# Designing a minibinder against NAD kinase

The target was NAD kinase from Bacillota, possibly a single domain of it: MNSKKIILCPNPNRDQGMTVTRAAEKILRELGFQTVVCSPFKDQRPGLFAGYEVRPLLQELRDADLLITFGGDGTILHLAKLVALNKIPVLGINMGGLGFVAELEAGELDALRKLGQWNFAVEQRMMLDVAVLREGRQIFTNLGLNDAVIREGPISHVIHLKISSDGRHLTDIAGDGVIIATPTGSTAYSLSAGGPVVEPEAQTMVVTPICTHNMRFSSYVLSPEHTLTVELERNGRKPVYLFVDESRPFALRSDDRVVVRRSKHVTKLARLSERSFCEIFAQKMLPGGLNDEK

The starting design was an 88-residue minibinder: SVDEAVDEYLDENIAMVLHIDPDDALTMYNVLVDEFLASQGVQVDLDGQAKLEEIGFPVEEVPYSNPEEQQELKAEMFPLLAKVVKAN

The site combined hydrophobic residues on the target's helices (Leu58, Leu82 and Leu85), a strand running through Phe140 and Thr141, and loops carrying the positively charged Lys42, Arg248 and Lys264. The binder met this surface with its first three helices and the loops between them. All structures and binding outcomes here were computed, and none was measured in an experiment.

1. The predicted effect of A50E, in the binder's third helix, was that binding got neither stronger nor weaker. Ala50 had no lasting contact with the target, whereas the longer, negatively charged Glu50 formed a salt bridge with target Arg253. Elsewhere, binder Glu12 paired with target Lys42 and binder Gln49 gained packing, while binder Val44 and Leu46 lost some. These changes may have cancelled out, and the starting design remained the running best.

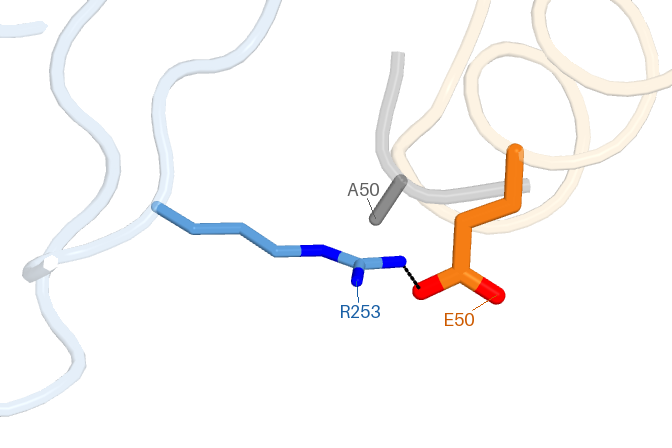
A50E beside target Arg253, with the old binder laid onto the new pose; close-ups show the old side chain in gray, the new one in orange and target residues in blue. Throughout, dashed lines are the polar contacts of just the one model drawn; the text counts only contacts that most of the models share.

2. The pairing of D24W, in the loop before the second helix, with N30E, within that helix, was predicted to be strongly affinity-reducing. Asp24 had nestled against target Leu85 and His265, forming a salt bridge to Lys264 and a hydrogen bond to His265. Asn30 had rested on target Phe140 and hydrogen-bonded to the backbone of Thr141. The candidate could not be placed reliably on the target. Tryptophan adds bulk and removes a charge, while glutamate lacks asparagine's hydrogen-bond donor, so either replacement could have been responsible.

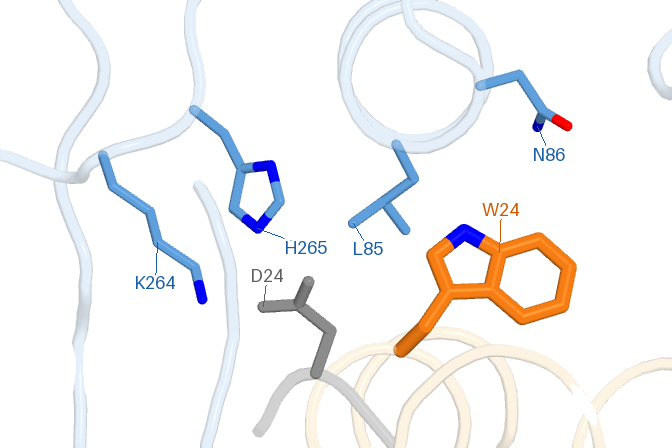
D24W with target Leu85, Asn86, Lys264 and His265.

3. For the A38M candidate, altered in the second helix, predicted binding was on par with that of the running best. Ala38 had touched target Lys42, while the longer methionine lay against target Arg248. Gains elsewhere, including binder Leu37 against Arg248, came with losses, including the salt bridge from binder Asp21 to target Lys264. The larger side chain apparently fitted without net benefit, and it was not kept.

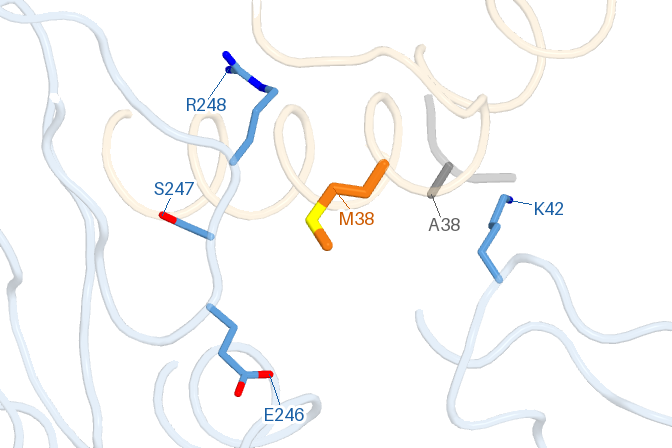
A38M with target Lys42, Glu246, Ser247 and Arg248.

4. On this prediction, L32E in the second helix would make binding much weaker. Leu32 had made a hydrophobic contact with target Leu58, and with glutamate in its place no dependable complex emerged. A plausible reason is the cost of pulling a charged group out of water and setting it against a nonpolar surface.

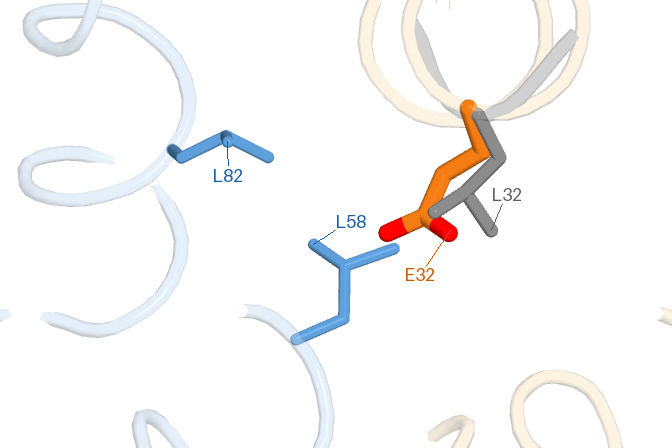
L32E near target Leu58 and Leu82, with the variant laid onto the earlier design's pose.

5. With the loop replacement D24E, affinity for the target was expected to decrease sharply. Asp24's arrangement with target Leu85, Lys264 and His265 gave way to an uncertain placement of the whole binder. Glutamate keeps the negative charge and adds just one methylene group, which suggests that this position depended on the reach and geometry of aspartate.

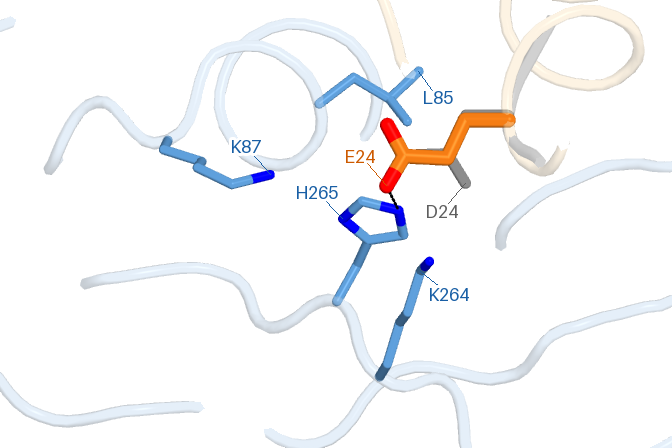
D24E with target Leu85, Lys87, Lys264 and His265.

6. The predicted effect of D34Q, in the second helix, was that binding got much weaker. Asp34 had formed a salt bridge with target Arg248, and the candidate had no trustworthy bound structure. Glutamine can still make hydrogen bonds, but it is longer and neutral, so it was probably a poorer partner for the positive arginine.

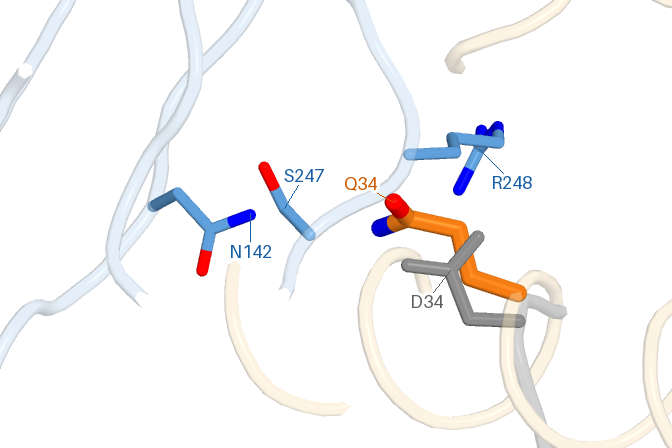
D34Q near target Asn142, Ser247 and Arg248, with the variant laid onto the earlier design's pose.

7. Together, E35Q in the second helix and F57I in the third were predicted to be affinity-reducing. Glu35 had only grazed target Lys42, His78 and Leu82, and Phe57 had scarcely reached target Arg248. How the candidate sat on the target was unclear. Losing a charge near Lys42 or an aromatic ring from the third helix may have mattered, but such faint contacts did not explain the result.

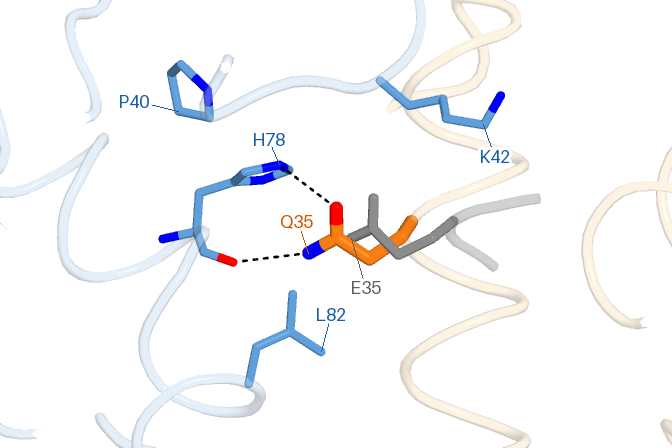
E35Q with target Pro40, Lys42, His78 and Leu82.

8. For the D21Q candidate, altered in the loop after the first helix, computed binding was weaker than that of the running best. Asp21 had made a salt bridge with target Lys264, and the glutamine version yielded no convincing complex. Binder Asp21 and Asp24 both faced that lysine, so neutralizing one may have loosened the loop's hold.

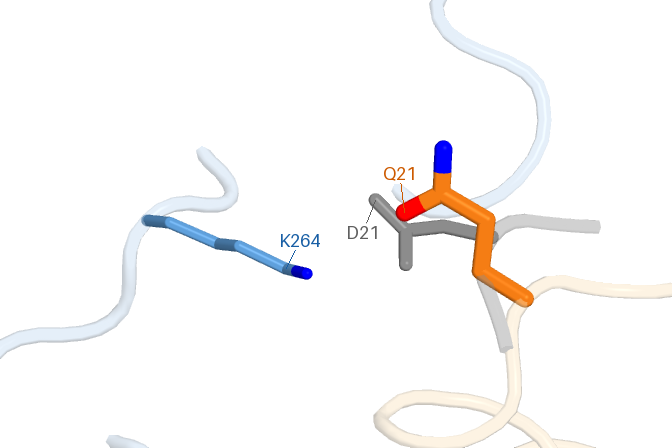
D21Q beside target Lys264.

9. As modelled, A38G in the second helix plus E53K in the third would make binding weaker. Ala38 had leaned on target Lys42, while Glu53 had only brushed target Ala251, and the new contacts could not be assigned with confidence. Glycine tends to destabilize helices, and lysine added positive charge near an already basic site. Either could have contributed.

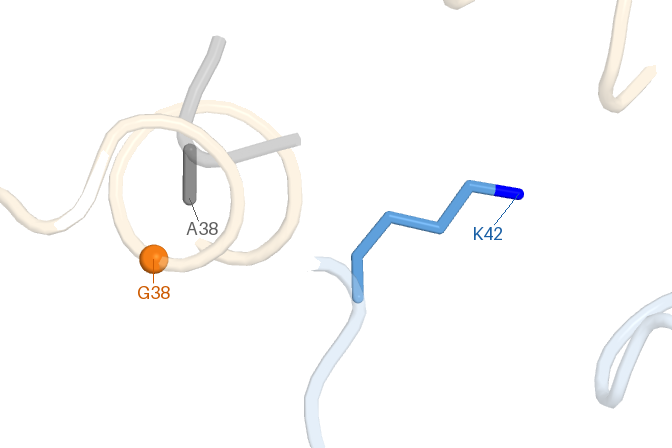
A38G beside target Lys42.

10. With N13D, in the first helix, affinity was expected to stay put. Asn13 had sat against target Leu58, which aspartate hardly reached, while binder Asn30 gained a backbone hydrogen bond with target Arg248. The contact at position 13 seemed to count for little. The starting design was still the running best.

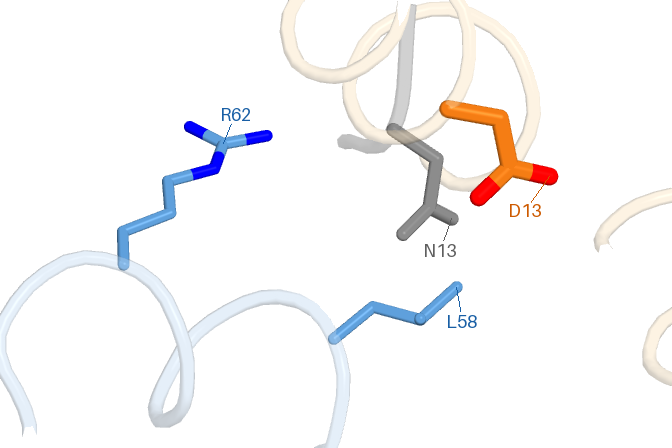
N13D with target Leu58 and Arg62.

11. The predicted effect of V44N, in the loop between the second and third helices, was that binding got much stronger. Val44 had simply rested against target Arg248. Asn44 lay against both Ser247 and Arg248 and hydrogen-bonded to the backbone of target Glu246. An amide can engage a loop's exposed backbone as valine's side chain cannot, which may explain the gain. Elsewhere, binder His19 hydrogen-bonded to target Arg62, binder Ile20 met target Leu85, and the backbones of binder Val59 and target Ala251 formed a hydrogen bond. This candidate became the running best.

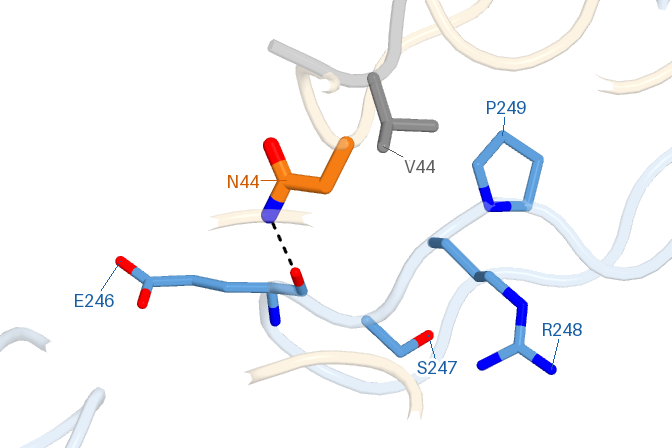
V44N with target Glu246, Ser247, Arg248 and Pro249, with the old binder laid onto the new pose.

12. Adding A50E and P58L, both in the third helix, was predicted to be affinity-enhancing. Glu50 formed a salt bridge with target Arg253 where alanine had made no stable contact, while neither proline nor leucine at binder position 58 consistently touched the target. The binder also shifted: its Thr27 and Leu32 settled against target Leu85 and Leu58, respectively, as its Ile20 and Asn13 left them, and its His19 traded the hydrogen bond with target Arg62 for packing. Leucine may have suited the helix better than proline, and A50E alone had made no clear difference in the starting design, but neither replacement was tested separately alongside Asn44. Both were carried forward in the new running best.

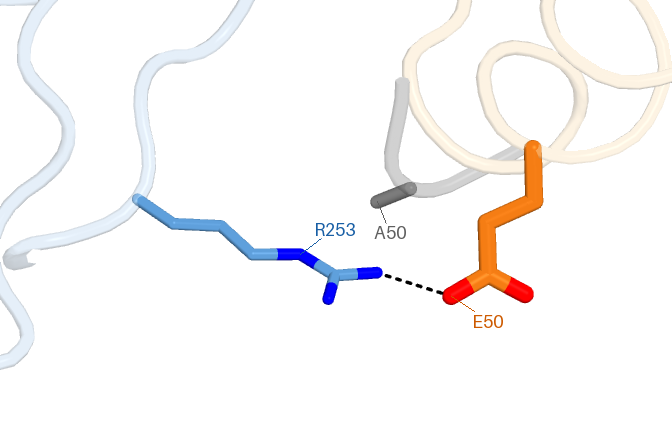
A50E beside target Arg253, with the old binder laid onto the new pose.

13. For the E35D candidate, altered in the second helix, modelled binding was about level with that of the running best. By now Glu35 lay against target Lys42 and hydrogen-bonded both to its backbone and to target His78. The shorter aspartate kept only the His78 bond, suggesting that the Lys42 contacts were dispensable while an acid remained here. Glu35 was retained.

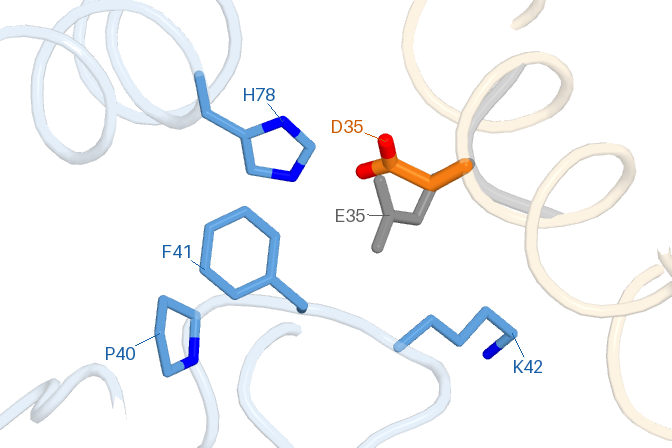
E35D with target Pro40, Phe41, Lys42 and His78.

14. On this prediction, F57W in the third helix would leave binding much the same. In the running best, Phe57 lay against target Arg137 and Ile139, whereas tryptophan touched only Arg137. The larger ring seemed to be tolerated without offering a better fit to this strand, and Phe57 stayed.

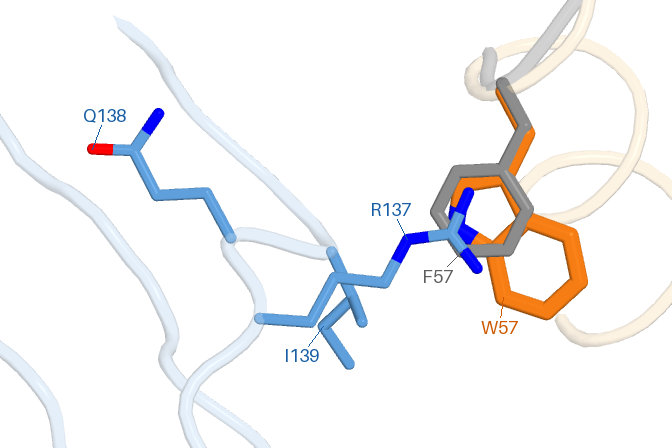
F57W with target Arg137, Gln138 and Ile139.

15. With F36N, in the second helix, affinity was expected to fall steeply. Phe36 had made only glancing contact with target Lys42, yet the candidate could not be positioned with any certainty. The interface contacts did not account for this. The ring may have supported the binder's own fold in a way that a small polar side chain could not.

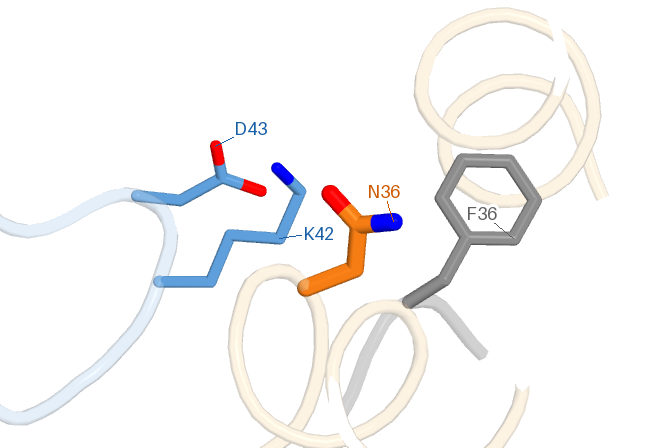
F36N near target Lys42 and Asp43, with the variant laid onto the earlier design's pose.

16. The predicted effect of L26M with D34A, both in the second helix, was that binding got much weaker. Leu26 had covered target Phe140 and Thr141, while Asp34 had pressed against target Arg248 and hydrogen-bonded to its backbone. No reliable bound arrangement was found. Losing the aspartate is a reasonable suspect given the D34Q result, although the more flexible methionine may also have fitted the strand less well. Neither replacement was kept.

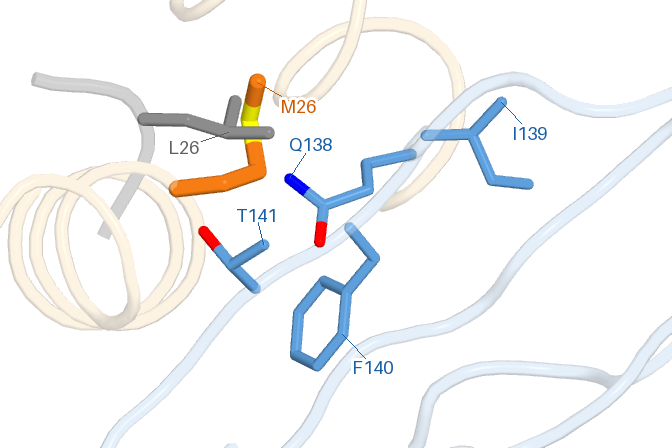
L26M near target Gln138, Ile139, Phe140 and Thr141, with the variant laid onto the earlier design's pose.

The best design overall was candidate 12, which carried V44N, A50E and P58L and had a confidently modelled interface, with much stronger predicted binding than the start: SVDEAVDEYLDENIAMVLHIDPDDALTMYNVLVDEFLASQGVQNDLDGQEKLEEIGFLVEEVPYSNPEEQQELKAEMFPLLAKVVKAN

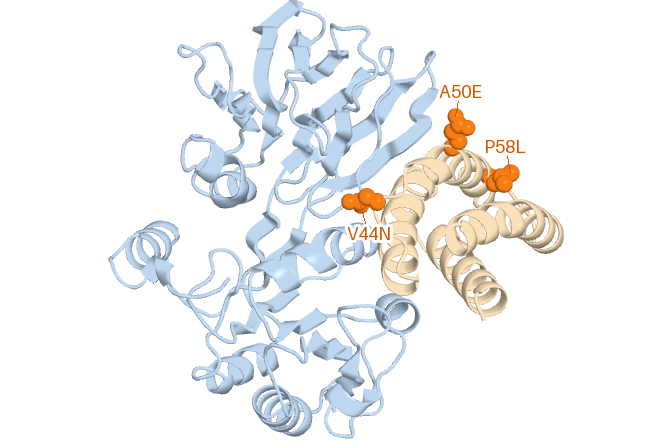
The final complex, with the target in pale blue, the binder in pale orange and side chains that differ from the start as orange spheres.

The predictions favored a binder whose second helix and flanking loops carried much of the interface. Nonpolar side chains at binder positions 26, 28 and 32 covered target Phe140, Leu82, Leu85 and Leu58, while the polar Thr27 and Asn30 hydrogen-bonded to target Thr141. Aspartate was preferred at positions 21 and 24, by target Lys264 and His265, and at position 34, by target Arg248. The clearest single gain came from a small amide at position 44, facing the target loop around Arg248, where it finally rested against Pro249.

In the third helix, the favored design paired Glu50 and Glu53 with target Arg253 and Arg134, though Glu50 came with a predicted gain only when introduced together with P58L after V44N. There was some latitude for either acid at position 35, phenylalanine or tryptophan at 57, aspartate at 13 and methionine at 38. The predictions argued against putting an acid at position 32, lengthening Asp24, neutralizing Asp21 or Asp34, and exchanging Phe36 for a small polar residue, however little it appeared to touch the target.